The target was a DUF5655 domain-containing protein from the PVC group.

Target sequence: MKSGDPSPIEDLMLLIETKRHSPSDTLDVVSSAARWLKSALKGAEIDFQYSSCDVDYYGFSSFTITRIYEGQRVVLNLKIAEIRSSPYVFAEVHAGDQPSQLQFPFFGNIRSDDDRDLLLHYTADFILSTTPA

Starting binder sequence: QRLFRFIRRMSPEYEKKLQSMQKELQDILNEFKGGGDDEESDDDERELRQVKILKSMVDRSIRLYRRFRRQ

Co-folded model of the target and the binder:
Amino acid sequence: MKSGDPSPIEDLMLLIETKRHSPSDTLDVVSSAARWLKSALKGAEIDFQYSSCDVDYYGFSSFTITRIYEGQRVVLNLKIAEIRSSPYVFAEVHAGDQPSQLQFPFFGNIRSDDDRDLLLHYTADFILSTTPA
Amino acid sequence: QRLFRFIRRMSPEYEKKLQSMQKELQDILNEFKGGGDDEESDDDERELRQVKILKSMVDRSIRLYRRFRRQ
Repeated sequence: MKSGDPSPIEDLMLLIETKRHSPSDTLDVVSSAARWLKSALKGAEIDFQYSSCDVDYYGFSSFTITRIYEGQRVVLNLKIAEIRSSPYVFAEVHAGDQPSQLQFPFFGNIRSDDDRDLLLHYTADFILSTTPA
Repeated sequence: QRLFRFIRRMSPEYEKKLQSMQKELQDILNEFKGGGDDEESDDDERELRQVKILKSMVDRSIRLYRRFRRQ
């Protein structure tokens, strides 16, 4: 992106690079990611709402990030399930009640360092894409 | 339109990761079919449901990715 611009995505990428944490087979990674994202974006004056981390109807550990974009509620749903001791994660963006066809869903395994980094970039891209310029 | 930034960062390597995950989830589904009737539990039923949901989402994501990457 533009060099020298102290954008929230640059701050998030710096935090990703400076944070070293092993993924847990438990689901407290979701809580840490939510707190971490809120803290990282506070310095860029980006305000967003996220849910507490909960278990959904299907048994996924989940949280959401809610934004108002062009007068519409846009929600990132992030969900994690531990299956055969592997912590799979997916994330999907909804506009209103429908999955957004303009946003590609994310899939990964939180045990993978690369997938954790991609998840954080995915989340940062969502927040930045829904922030007024 | 700005919501496509993540897709534009994704590469053919990400499609390969999706395909690998698709295979992993299918292998897990096959294991449930092969032995699931012998040891039934609430945890196994929940995991099976979750794997089915994840597999469905990965399948759709691969289709969407291929459609988006076409000319």

No experiments stand behind these structures or binding outcomes; all are predictions.

Trial 1 changed binder residues Arg2 to Met, Glu24 to Ile and Val58 to Arg. Against the starting binder, which remained the working design, the variant was predicted to bind about the same. Met2 gave up a backbone hydrogen bond to target Ser129, Ile24 traded a hydrogen bond to target Tyr88 for packing, and Arg58 left target Phe107. The pose shifted, apparently absorbing these losses.

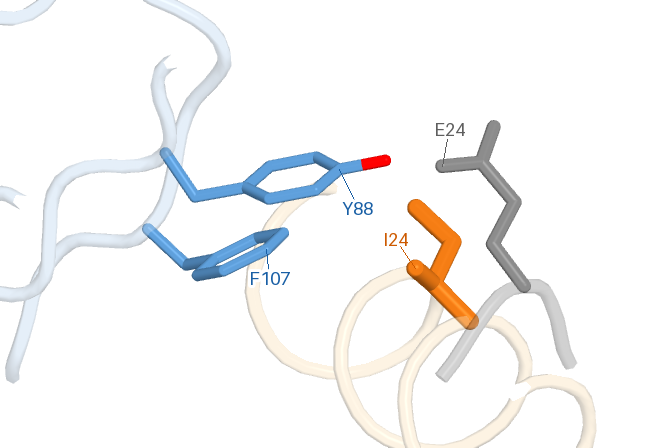
Glu24 to Ile beside target Tyr88 and Phe107, with the old side chain gray, the new one orange and the target blue. In every panel, a dashed line is a polar contact in that particular model; the text goes by what most predictions agree on, which may be fewer bonds.

In trial 2, Phe6 to Tyr and Phe32 to Glu would probably have compromised binding. Phe6 had rested against target Phe106 and Tyr122, whereas Tyr6 only grazed target Asp125. Glu32 lost a faint contact with target Arg84 despite its complementary charge. Neither mutation could be blamed individually.

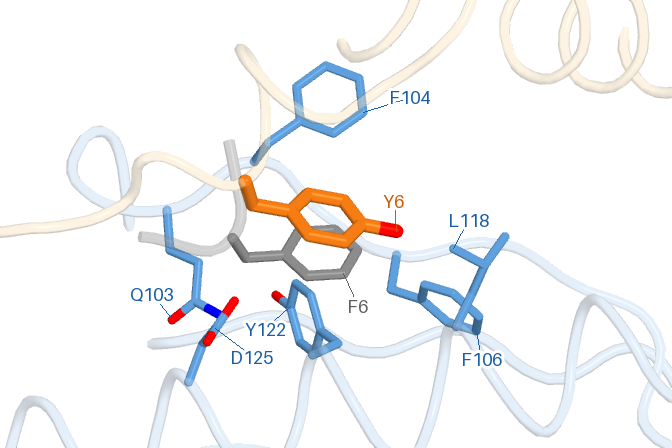
Phe6 to Tyr near target Phe106, Tyr122 and Asp125.

In trial 3, Gln50 to Phe and Ser61 to Arg made predicted binding weaker. The Gln50 amide had hydrogen-bonded to the backbone of target Tyr58 and Gly59, which a phenyl ring cannot do. The pose moved, and a new salt bridge from Arg61 to target Glu92 seemingly did not compensate.

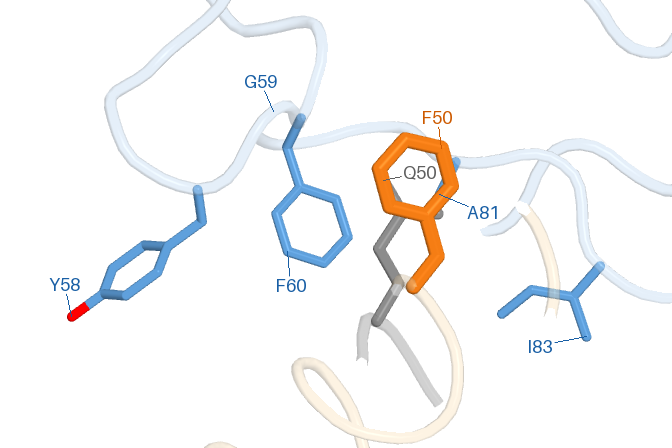
Gln50 to Phe by target Tyr58, Gly59 and Phe60.

With Phe6 to Tyr, Gln50 to Phe and Leu54 to Glu applied in trial 4, binding was presumably much reduced. Leu54, in the third helix, had nestled among target Phe60, Ile83, Tyr88, Phe90 and Phe107. In a shifted pose, Glu54 kept only Phe90 and paired with target Lys79. Tyr6 still touched target Tyr122, but Phe50 again lacked the amide's hydrogen bonds. A charge in so hydrophobic a patch plausibly added to the cost.

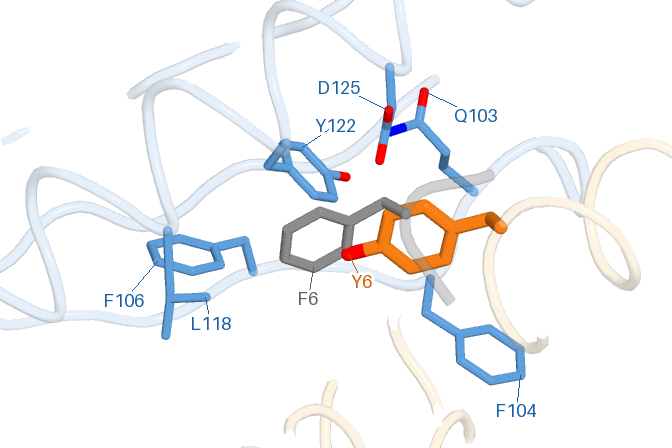
Phe6 to Tyr among target Gln103, Tyr122 and Asp125.

The expected effect on affinity of trial 5, Leu3 to Phe, Ile7 to Pro and Gln50 to Leu, was detrimental. Phe3 remained peripheral, while Pro7 lost the contacts with target Gln103 and Phe104 and may have disturbed the first helix. Leu50 lay against target Gly59 and Phe60 but could not replace the hydrogen bonds.

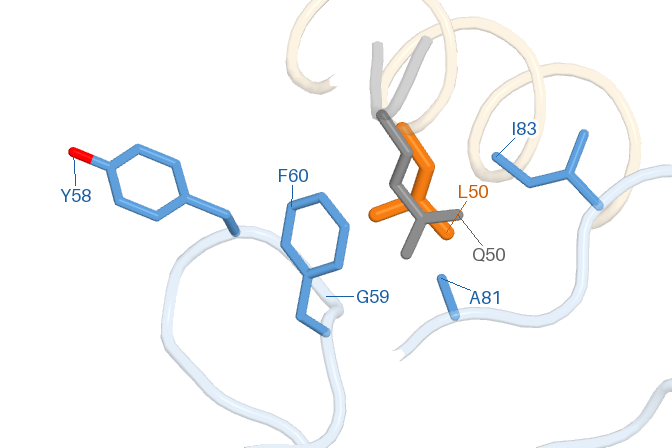
Gln50 to Leu beside target Gly59 and Phe60.

Trial 6 introduced Leu3 to Pro and Leu25 to His, and the variant was predicted to bind more weakly than the working design. Position 3 made only glancing contacts either way. In the second helix, Leu25 had leaned on target Tyr88, which the more polar histidine hardly reached, suggesting a preference for nonpolar packing there.

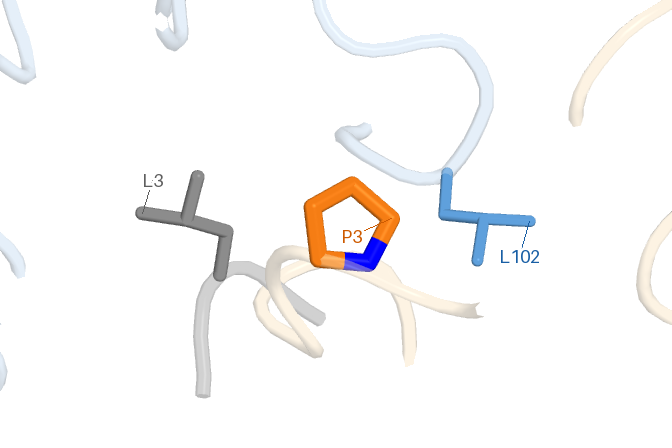
Leu3 to Pro near target Leu102, with the old binder overlaid on the new pose.

In trial 7, Arg5 to Glu, Phe6 to Tyr and Leu25 to Asn would probably have compromised binding severely. No reliable placement emerged, so the new contacts were unknown. Arg5 had been close to target Asp125, where glutamate might be repelled, and asparagine was a poor match for the hydrophobic role of Leu25.

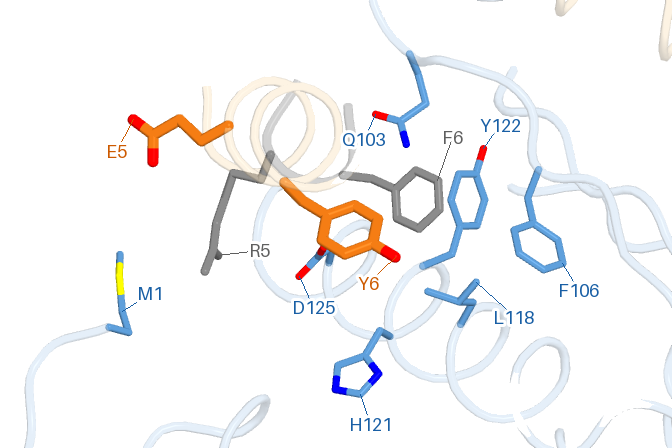
Phe6 to Tyr and Arg5 to Glu near target Tyr122 and Asp125, with the variant overlaid on the earlier pose.

In trial 8, Lys17 to Gln, Gln50 to Glu and Leu54 to Ile weakened computed binding. Gln17 lost the salt bridge to target Asp115. Glu50, glutamine's size but without its donor group, lost the hydrogen bonds to the target backbone. Ile54 kept target Phe60, Phe90 and Phe107 but released Ile83 and Tyr88 as the pose shifted.

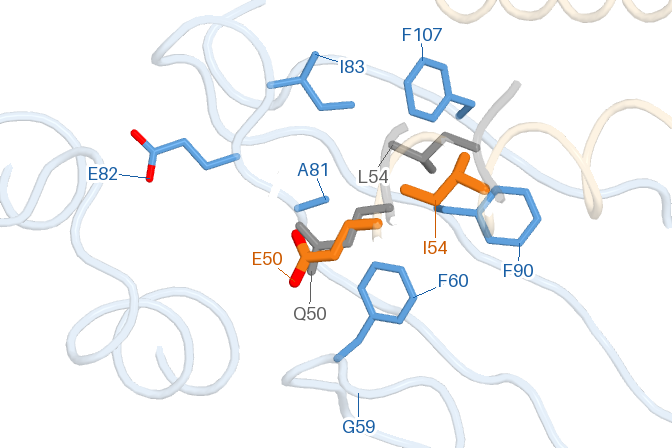
Leu54 to Ile and Gln50 to Glu among target Phe60, Ile83, Phe90 and Phe107.

With Arg5 to Glu, Ile7 to Leu and Leu54 to Gln in trial 9, predicted binding fell sharply. The binder's position was too uncertain to assign contacts. A polar amide facing the hydrophobic patch around Leu54 was one likely cause, although the charge reversal at position 5 had now featured in two large declines.

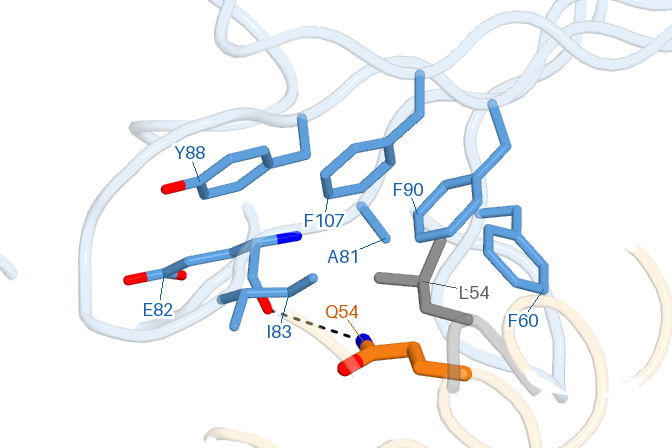
Leu54 to Gln facing target Phe60, Ile83, Tyr88, Phe90 and Phe107.

For trial 10, Gln50 to Asn and Val51 to Ile, the expected effect on affinity was strongly detrimental. Again no dependable pose was found. Asparagine may have been too short to reach the target backbone, or isoleucine may have crowded target Ile83, which Val51 had touched.

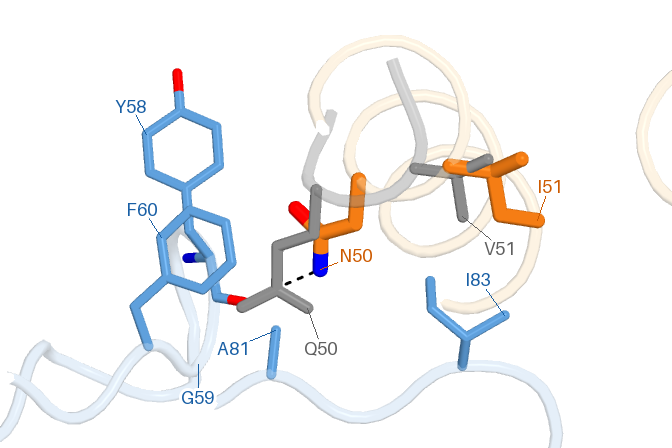
Gln50 to Asn and Val51 to Ile near target Tyr58, Gly59 and Ile83.

Trial 11 changed Tyr14 to Val and Ile28 to Phe, giving a variant modelled to bind less tightly. Val14 still met target Phe104 but lacked the hydroxyl for hydrogen bonding to the backbone of target Phe107. Phe28 added target Ile83 to its existing Arg84 contact, though its bulk may have helped displace the binder.

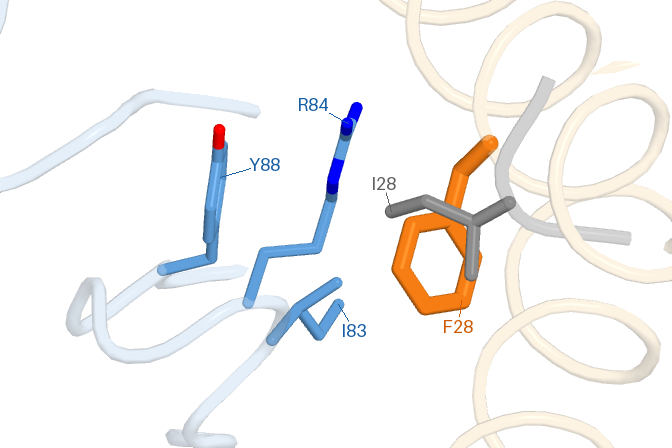
Ile28 to Phe beside target Ile83 and Arg84.

In trial 12, Phe6 to Asn, Met57 to Asp and Val58 to Tyr would probably have left binding about unchanged. Asn6 lost touch with the target. In a new pose, however, Asp57 formed a salt bridge with target Lys79, and Tyr58 spread across target Phe90, Pro105 and Phe107. Gains and losses may have cancelled, and the working design stood.

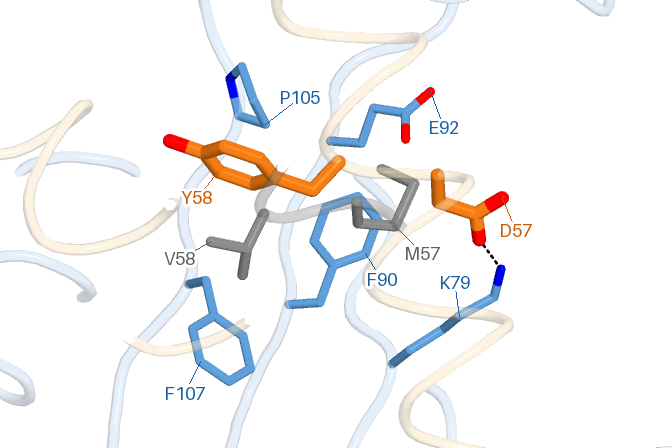
Met57 to Asp and Val58 to Tyr by target Lys79, Phe90, Pro105 and Phe107.

In trial 13, Ile7 to Leu and Glu47 to Asp made predicted binding weaker. Leu7 left target Phe104 and only brushed Gln103, while the shorter Asp47 no longer reached target Ile83. Both mutations conserved chemistry, so shape and reach seemed to matter.

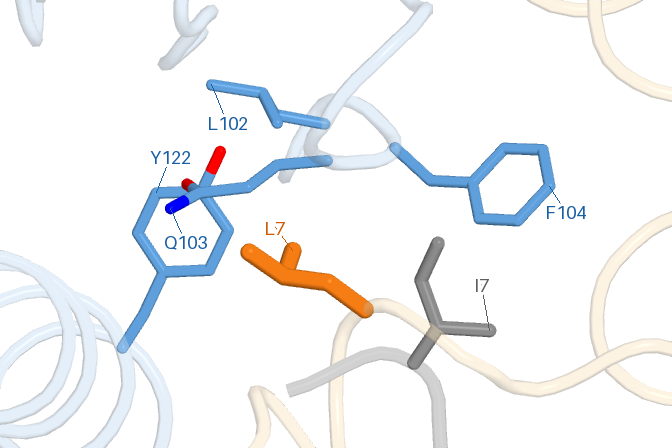
Ile7 to Leu near target Gln103 and Phe104.

With Arg2 to Asn, Phe6 to Ile and Met21 to Ser in trial 14, binding was presumably maintained, and the working design was retained. As the pose shifted, Asn2 left target Ser129 and Ile6 settled against it. Ser21 lost methionine's packing on target Tyr88 and Gly108 but hydrogen-bonded to the Phe107 backbone. As in trial 12, the Phe6 ring appeared dispensable.

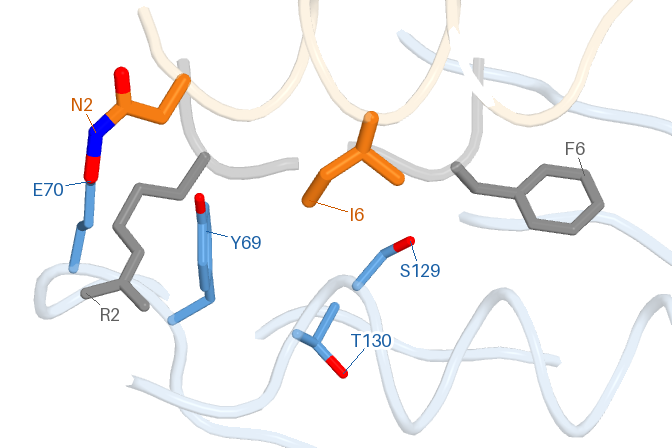
Phe6 to Ile and Arg2 to Asn near target Tyr69 and Ser129, with the old binder overlaid on the new pose.

In trial 15, the predicted effect of Arg2 to Leu and Met57 to Arg on affinity was beneficial. Leu2 exchanged target Ser129 for a hydrophobic contact with Val74. Arg57 kept methionine's packing against target Phe90 and Phe107 and added a salt bridge to Glu92. A long chain with a charged tip plausibly suited this boundary between aromatic and acidic surface, although Leu2 may have contributed. Both mutations entered the working design.

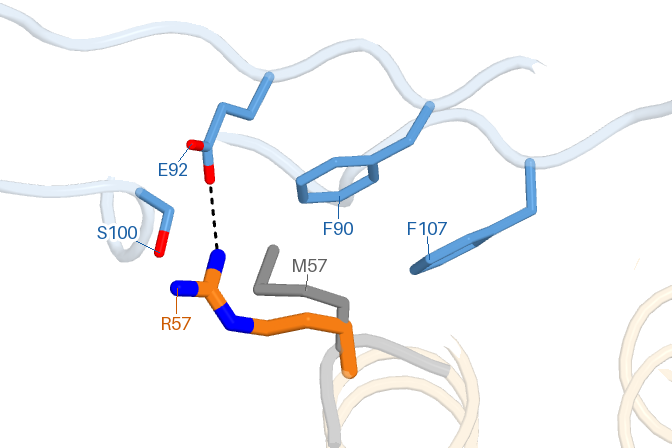
Met57 to Arg among target Phe90, Glu92 and Phe107.

Trial 16 changed Leu18 to Val and Leu64 to Asp, and the variant was predicted to bind about as well as the new working design, which was kept. Val18 contacted target Phe104 instead of Phe107, while binder Leu25 picked up Phe107. Leu64 had only skimmed the target in this design, perhaps explaining why a charge was tolerated.

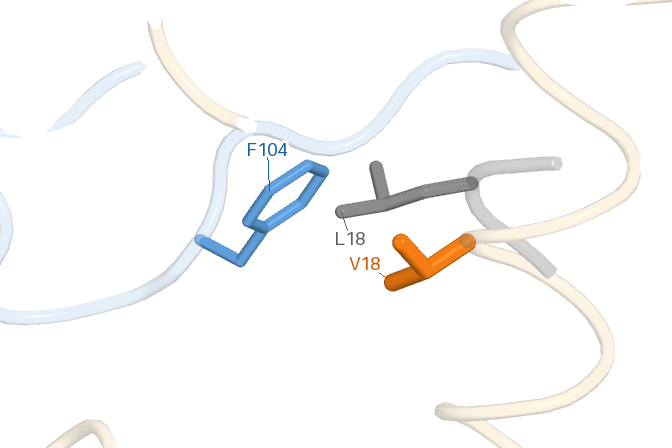
Leu18 to Val by target Phe104, with the old binder overlaid on the new pose.

In trial 17, Glu31 to Lys, Arg49 to Tyr and Leu54 to Val would probably have impaired binding greatly. Lys31 broke a salt bridge with target Arg84 and put like charges near each other, a plausible cause. Tyr49 still met target Tyr58, and Val54 still met target Phe60 and Phe90, adding Ile83. The pose shifted, however, and the smaller valine could not be excluded as a factor.

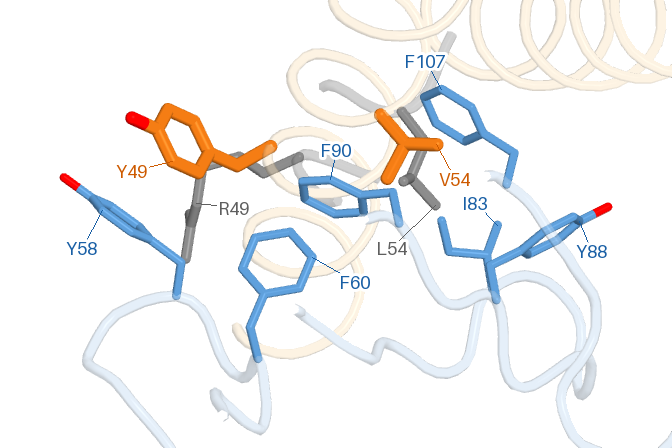
Leu54 to Val and Arg49 to Tyr near target Tyr58, Phe60, Ile83 and Phe90.

In trial 18, Leu2 to His, Phe32 to His and Arg57 to Leu weakened modelled binding. His2 found a hydrogen bond to target Tyr69, while His32 largely withdrew from target Arg84. Leu57 preserved the packing on target Phe90 and Phe107 but lost the Glu92 salt bridge, supporting a role for that charge without isolating it.

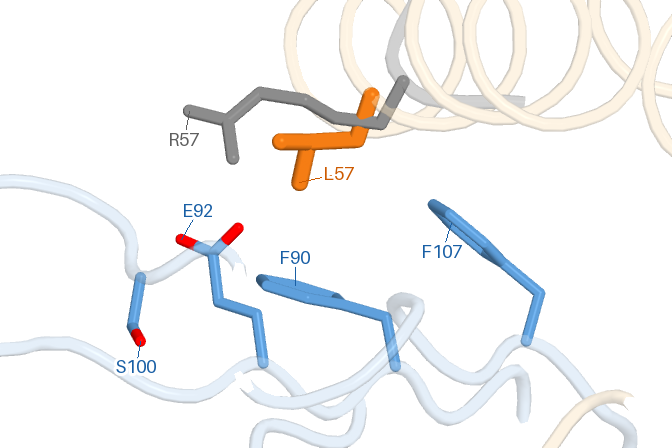
Arg57 to Leu beside target Phe90, Glu92 and Phe107.

With Leu3 to Phe, Met21 to Tyr and Ile28 to Val in trial 19, binding was presumably enhanced. Tyr21 kept methionine's contacts with target Tyr88, Phe107 and Gly108, reached Asn109 and hydrogen-bonded to Asp115, so a ring with a polar tip appeared to fit. In the shifted pose, Phe3 moved from target Leu102 to Val93 and Phe126, and Val28 lay against target Ile83 and Arg84. Phe3 had also appeared in the weaker trial 5 variant, and no single mutation could be credited. All three were carried forward.

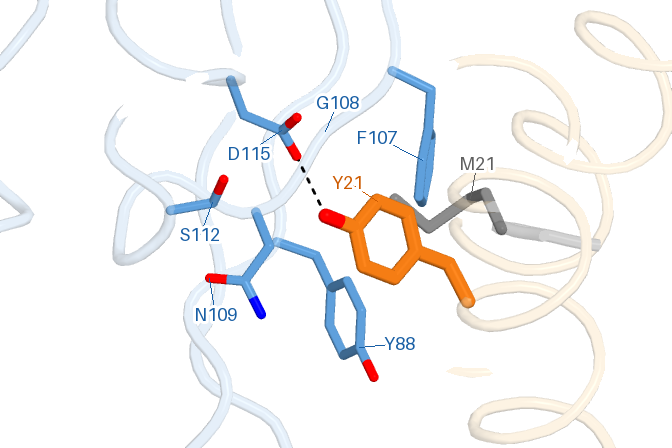
Met21 to Tyr among target Tyr88, Phe107, Asn109 and Asp115.

This was the best design overall, with a confidently modelled interface and far better predicted binding than the start. It carried Arg2 to Leu, Leu3 to Phe, Met21 to Tyr, Ile28 to Val and Met57 to Arg.

Final sequence: QLFFRFIRRMSPEYEKKLQSYQKELQDVLNEFKGGGDDEESDDDERELRQVKILKSRVDRSIRLYRRFRRQ

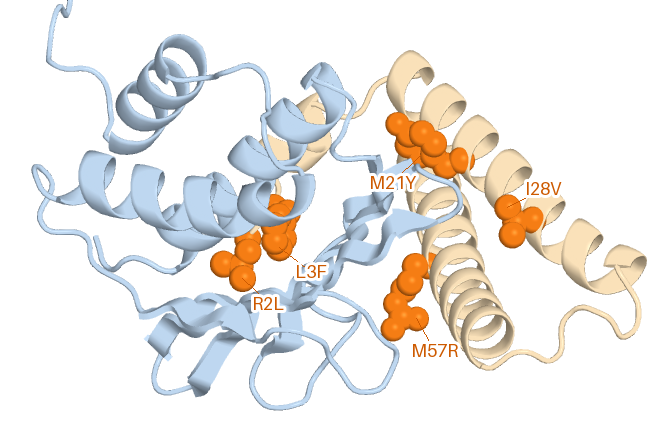
The final complex, with the target pale blue, the binder pale orange and the side chains that differ from the start as orange spheres.

The predictions favored hydrophobic coverage of target Phe60, Ile83, Tyr88, Phe90, Phe104 and Phe107, centered on binder Leu54 and supported by Ile7 and Leu25. Around it they favored well-placed polar groups: binder Gln50 and Tyr14 bonding to the target backbone, Tyr21 and Lys17 meeting target Asp115, Arg57 pairing with target Glu92, and Glu31 with target Arg84. Larger nonpolar contacts from binder Leu2 and Phe3 accompanied the gains, while positions 6, 18, 58 and 64 tolerated some change.

Because mutations always came in groups, the cautions were inferences too. Every variant replacing binder Gln50, Leu54, Ile7 or Leu25 was predicted to bind more weakly, even when the replacement was conservative. The predictions also favored avoiding polar side chains at binder position 54, and charge reversals at positions 5 and 31, near target Asp125 and Arg84.